# Nanobody design against an archaeal DUF86 domain-containing protein

The target, a DUF86 domain-containing protein from Archaea: MKADRERLAKIIGDIEKYFADLEVLDLRRQDLSEKRNFYAASMLLFSLLNRMIDLGEELVFMKKLSIPDSYKMIFTLLARGKIISQSQATKLIDLVHARNLLAHEYQDFGEEEVWEILQQVVVIKEFVDSAKNIIKSHKE

The starting nanobody (VHH), numbered sequentially along its chain: QVQLVESGGGLVQAGGSLRLSCAASGSPLSNYVVGWYRQAPGKQRELVAAIGLFGRINYADSVKGRFTLSRDNAKNTVYLQMNSLKPEDTAVYYCNVRFPDRYWGQGTQVTVSS

The two are predicted to dock like this:
Amino acid sequence: MKADRERLAKIIGDIEKYFADLEVLDLRRQDLSEKRNFYAASMLLFSLLNRMIDLGEELVFMKKLSIPDSYKMIFTLLARGKIISQSQATKLIDLVHARNLLAHEYQDFGEEEVWEILQQVVVIKEFVDSAKNIIKSHKE
Amino acid sequence: QVQLVESGGGLVQAGGSLRLSCAASGSPLSNYVVGWYRQAPGKQRELVAAIGLFGRINYADSVKGRFTLSRDNAKNTVYLQMNSLKPEDTAVYYCNVRFPDRYWGQGTQVTVSS
């Protein structure tokens, strides 16, 4: 109970830190043409998306839902458990796909794809807000 | 897409106060890093204050303790309360969102007379 909350708080803190780092970079689309900006954004996005998955896994565990057999199933289970909306789950599952693209070095992955991922990550902020509400109410 | 409309600028004596407002439409401001920039004649535009996605507020050193940034999500509006105004605060003040995407208001003039 306390250990679950501490683990969730650490994951949420890391997510907030990665968002703060992206905010400091203050990137525009044209800034991605510089290699240092491209790689910084890509690494921050990869780290952020991995912590998004970690948050989902911890919520599945805390709410004692079924064991997921894939990263995408995590968010399906959270929607079935009414922890997040179906609309949120669809968007988070799209970001699991984006995380896989970042991990696998596909040939057509470049500046436009990184920019598109940057435009989509705000759903993670909504997911964090949902998780915080669950943590507050979990005492009972 | 977000549209931003500033108001509240004007002429004020040194030591006085103004409250700037920025009303947004199109998307909730809570989904953006939102803030205020200012630009005095012949100078570069500079950050005044911004509120991050998770509510952390950062102020320029020159305005700390005098200016207060706040957000009213129900009205989709941010405010800049400017107290103890100085002539060097004279500038056009711009409302801005800058993450995940960037949009600017048209600006509102603040003039502080001594």

Every structure and binding outcome described here was computed, and none was measured in an experiment.

1. The first round made L29I in CDR1 and L53M in CDR2. L29 had no steady target contact, while L53 lay against target F19 and hydrogen-bonded through its backbone to target E23. Predicted affinity increased, and the variant became the parent sequence, the base for further substitutions. M53 kept both contacts and also reached target V122 and K125. Elsewhere, binder F99 met target V121, and binder R102 hydrogen-bonded to the backbone of target D26 while nearing the like-charged target R28. Methionine's longer reach may have helped, but neither substitution was tested alone.

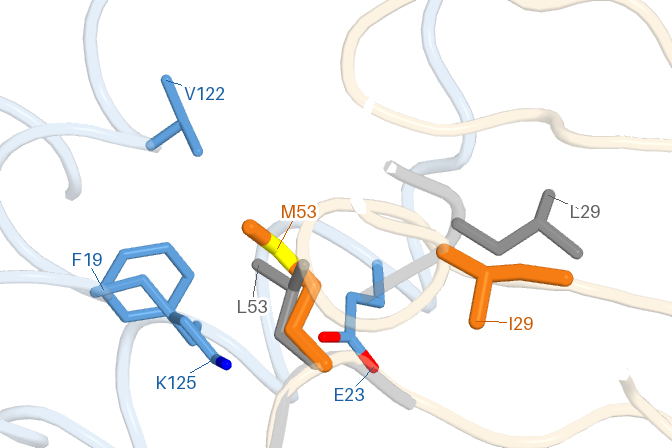
L53M and L29I with target F19, E23, V122 and K125, showing old side chains in gray, new ones in orange and target residues in blue. These views use one predicted model apiece and draw its polar contacts as dashes; the text follows the consensus of the predictions, so the two can differ.

2. V33L in CDR1 was paired with F99L in CDR3. V33 rested on target E23, and F99 on target L22, E23 and V121. The pair scored below the parent sequence and was dropped. L33 still met target E23, but L99 only grazed that residue and lost the others, suggesting that leucine could not cover the nonpolar surface spanned by the ring.

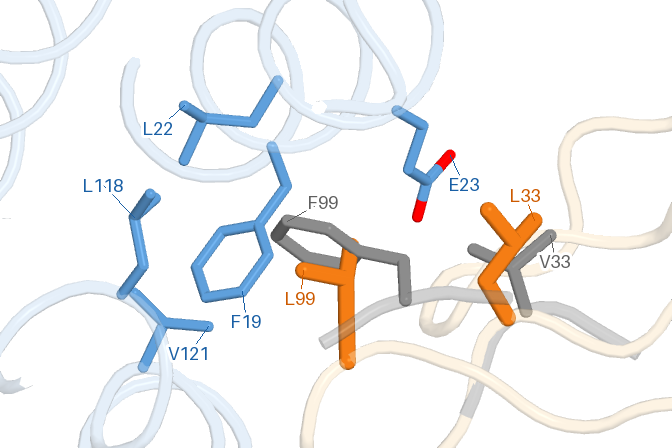
F99L and V33L beside target F19, L22, E23, L118 and V121.

3. This round combined N31S, F54I, R56S and D101A. N31 contacted target V122 and hydrogen-bonded to target E126, and F54 sat among target E16, F19, K125 and V128. R56 touched target A20, and D101 brushed target Q119. Predicted affinity decreased sharply, so the parent sequence stayed. The variant could not be placed reliably on the target. Loss of the F54 ring was one plausible cause among the four changes.

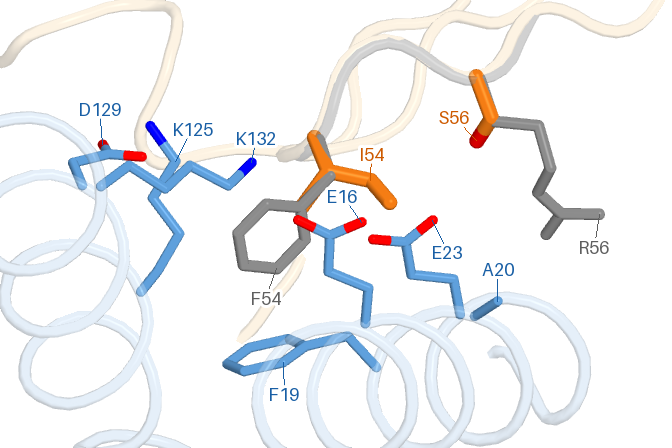
F54I and R56S overlaid on the parent's pose, near target E16, F19, A20 and K125.

4. N31L, Y32L, M53L and R102K came next. N31 contacted target V122 and E126, Y32 had no steady partner, and M53 met target F19, E23, V122 and K125. R102 formed a salt bridge with target D26 and bonded to its backbone, but lay against the positive target R28. The variant scored above the parent sequence and replaced it. L31 packed against target V122, K125 and E126, while the restored L53 gave up target V122, which binder F99 and P100 now touched. F99 also traded target V121 for L118. K102 kept the salt bridge and hydrogen-bonded to the backbone of target L27. Better nonpolar packing around target V122 or less repulsion from target R28 could explain the gain, though no substitution was isolated.

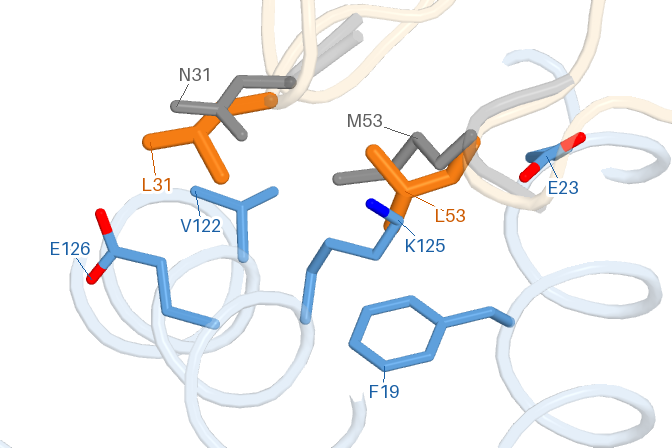
M53L and N31L with target F19, E23, V122, K125 and E126.

5. S30Y, L53S, F99V and D101N were made together. S30 lightly touched target K125, and L53 met target F19, E23 and K125. F99 covered target F19, L22, E23, L118 and V122, and D101 leaned on target W115. The result scored far below the parent sequence and was discarded. No dependable binding geometry emerged, perhaps because shrinking binder residues 53 and 99 removed much of the packing around target F19.

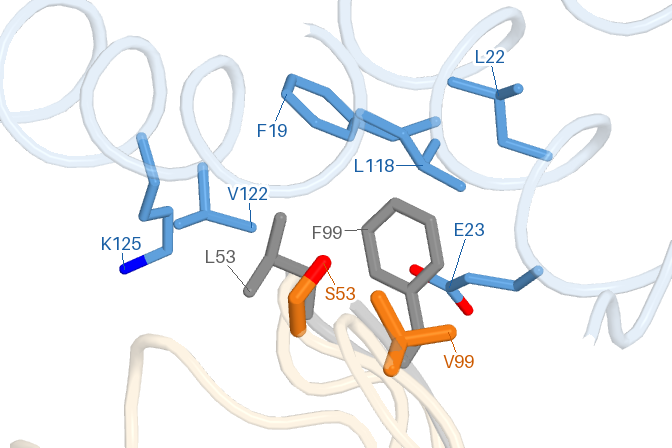
F99V and L53S laid onto the parent's pose, with target F19, L22, E23, L118, V122 and K125.

6. V33R alone changed the valine that rested on target E23. Predicted affinity decreased steeply, and valine was retained. Although arginine might have paired with the glutamate, the complex could not be modelled with confidence. The long, charged side chain may not have fitted the space that valine occupied.

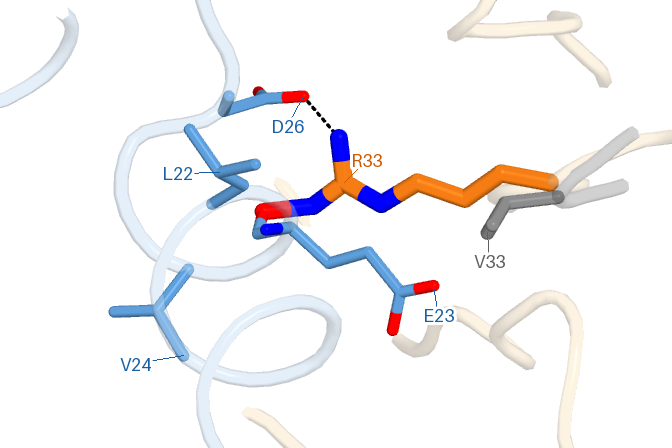
V33R near target L22, E23, V24 and D26.

7. L31G removed the CDR1 side chain lying across target V122, K125 and E126. This variant fell far below the parent sequence and was set aside. Its position on the target was uncertain. Glycine offers no side chain for packing and makes a loop more flexible, and either effect could have contributed.

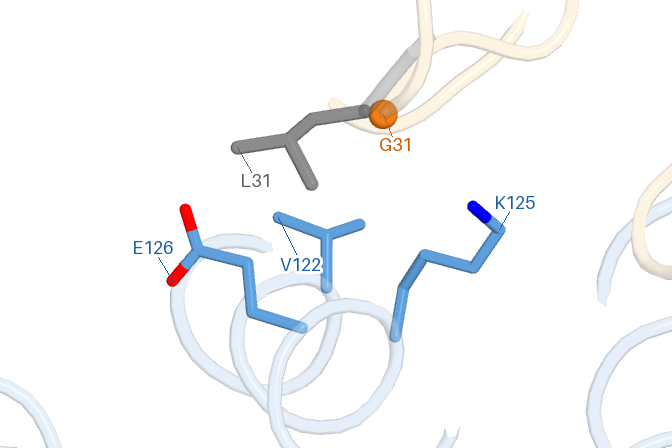
L31G superimposed on the parent's pose, beside target V122, K125 and E126.

8. G52P replaced a CDR2 glycine that made only glancing contact with target E23. Predicted affinity increased, and the proline entered the parent sequence. P52 touched target E23 just as lightly, binder L31 lost target K125, and binder framework residue R71 came near that same positive lysine. These contacts did not explain the gain. Proline restricts the backbone, so it may have steadied the loop carrying L53 and F54.

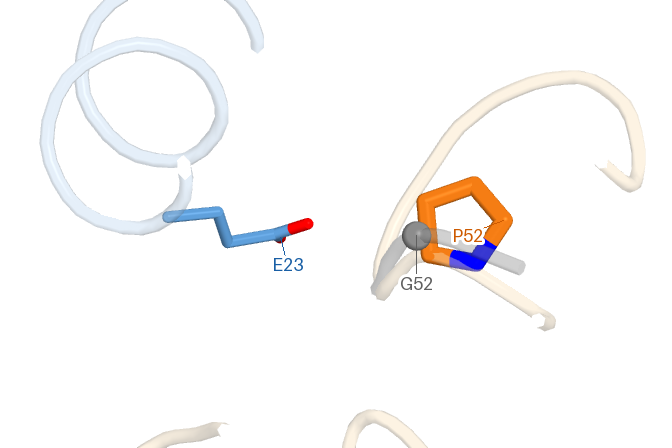
G52P next to target E23.

9. P100F changed the CDR3 proline that lay against target Q119 and V122 and hydrogen-bonded through its backbone to Q119. A large decrease in predicted affinity followed, and P100 stayed. No reliable complex was obtained. Phenylalanine may have been too bulky against the target helix, or the loop may have depended on proline for its shape.

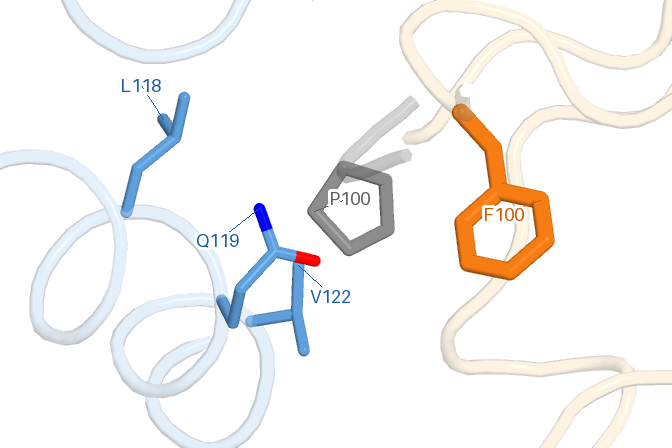
P100F placed on the parent's pose, with target L118, Q119 and V122.

10. The substitutions in this round were L31T, V33S, P100A and D101S. L31 contacted target V122 and E126, V33 target E23, P100 target Q119 and V122, and D101 target W115. The variant scored far below the parent sequence, which was kept. Its binding mode was unresolved. Several nonpolar side chains became smaller or more polar at once, which probably thinned the packing, but their separate effects were unknown.

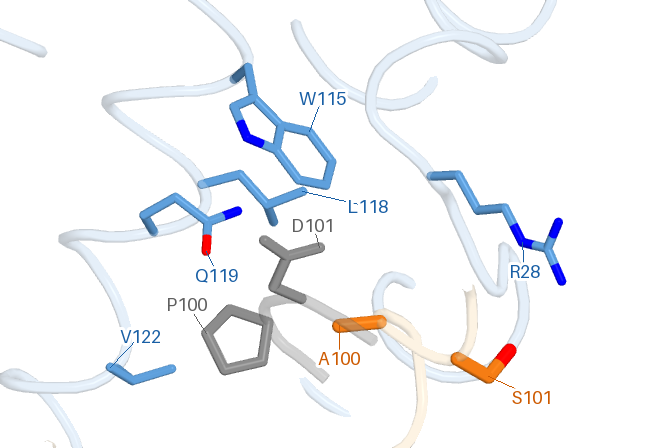
P100A and D101S overlaid on the parent's pose, near target R28, W115, L118, Q119 and V122.

11. P52G and K102R restored two starting residues, alongside F99L and D101N. P52 grazed target E23, and F99 spanned target F19, L22, E23, L118 and V122. D101 touched target W115, and K102 lay against target D26 and R28, forming a salt bridge with the former. Predicted affinity decreased greatly, and none of the four was carried forward. L99 only skimmed target E23 and L118, while binder L31 lost target V122. N101 hydrogen-bonded to target Q119, and R102 kept the salt bridge and bonded to the backbone of target D26. The new polar contacts apparently could not offset the lost packing and, possibly, a looser CDR2.

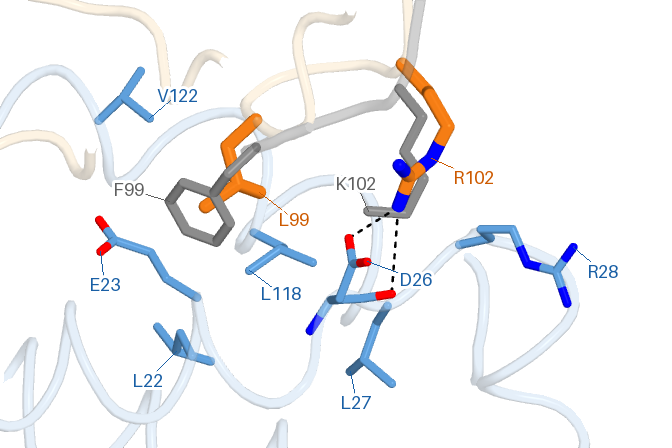
F99L and K102R with target L22, E23, D26, R28, L118 and V122.

12. S30F, L31I, P52K and L53S altered CDR1 and CDR2 together. S30 and P52 made light contact with target K125 and E23, respectively. L31 met target V122 and E126, and L53 met target F19, E23 and K125. Scoring far below the parent sequence, the combination was dropped. There was no trustworthy structure to interpret, but losing both the rigid proline and the neighbouring leucine could have disrupted CDR2.

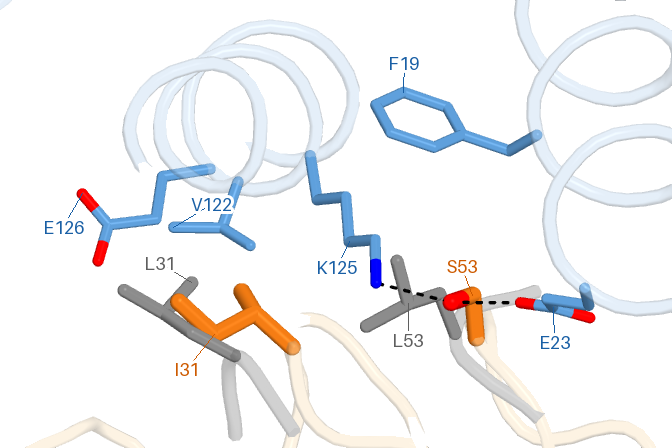
L31I and L53S beside target F19, E23, V122, K125 and E126.

13. F54I was tried with D101S. The F54 ring sat among target E16, F19, K125 and V128, and D101 rested on target W115. Predicted affinity decreased by a wide margin, leaving the parent sequence unchanged. I54 touched the same residues as the ring had, S101 hydrogen-bonded to target Q119 instead of meeting W115, and binder L53 gained target V122. The contacts gave no clear reason for so large a drop, although a branched side chain may fill the site less well than a flat ring.

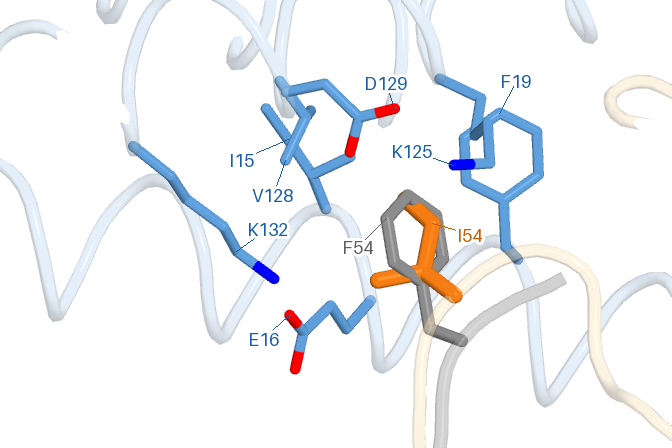
F54I among target I15, E16, F19, K125 and V128.

14. D101N exchanged the CDR3 aspartate against target W115 for its neutral amide. Predicted affinity was essentially unchanged, and the parent sequence kept D101. N101 lay against the same tryptophan, so the negative charge seemed dispensable. This also made D101N an unlikely main cause of the losses in rounds 5 and 11.

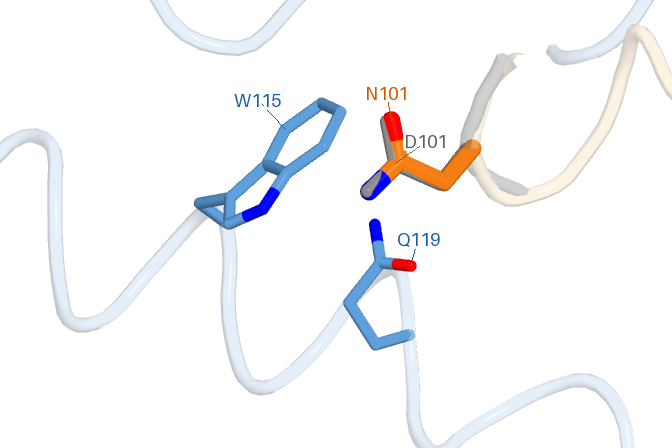
D101N with target W115 and Q119.

15. F54L, on its own, replaced the ring contacting target E16, F19, K125 and V128. It scored far below the parent sequence and was not adopted. The nanobody could no longer be positioned with confidence. Since leucine is also hydrophobic, the site probably favored phenylalanine's size and flat shape, consistent with both rounds that included F54I.

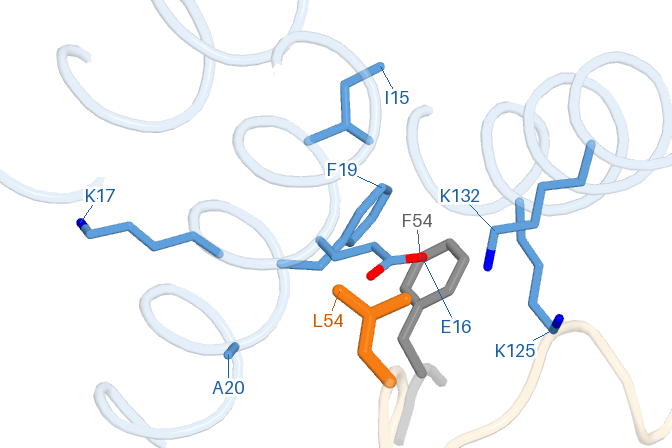
F54L laid onto the parent's pose, near target E16, F19, A20 and K125.

16. L31M, F99L, P100L and D101E were combined. L31 touched target V122 and E126, and F99 covered target F19, L22, E23, L118 and V122. P100 met target Q119 and V122, and D101 met target W115. Predicted affinity decreased sharply, and the parent sequence stood. No well-defined complex resulted. Changing both F99 and P100 may have undone the fit of CDR3, though the other substitutions could have contributed.

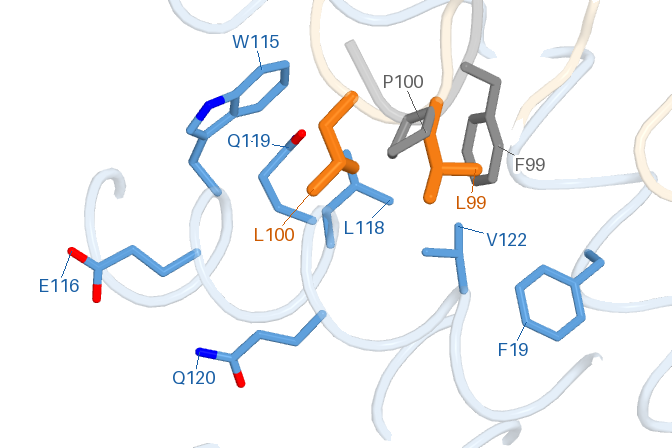
P100L and F99L superimposed on the parent's pose, with target F19, W115, L118, Q119 and V122.

The best design was the parent sequence from round 8, carrying L29I, N31L, Y32L, G52P and R102K. It scored far above the starting nanobody, and its interface was predicted with confidence.

Final sequence: QVQLVESGGGLVQAGGSLRLSCAASGSPISLLVVGWYRQAPGKQRELVAAIPLFGRINYADSVKGRFTLSRDNAKNTVYLQMNSLKPEDTAVYYCNVRFPDKYWGQGTQVTVSS

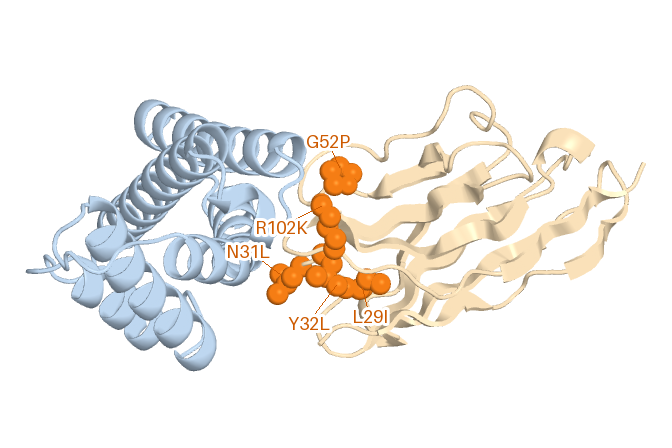
The whole final complex, with the target in pale blue, the binder in pale orange and side chains that differ from the start as orange spheres.

The predictions favored a binder that covered the target's helical surface around F19 and V122 with nonpolar side chains. Phenylalanines at binder positions 54 and 99 carried much of the interface. Every aliphatic replacement scored lower, although only position 54 was tested alone. Around these rings, the favored binder residues were leucines at 31 and 53, a compact valine at 33, and prolines at 52 and 100 that probably shaped the loops. Only G52P was shown to raise predicted affinity by itself.

At the edge of the site, the best design paired a lysine at binder position 102 with target D26, while position 101 accepted aspartate or asparagine against target W115. The predictions argued against removing either ring, and against glycine at binder position 31, arginine at 33 or phenylalanine at 100.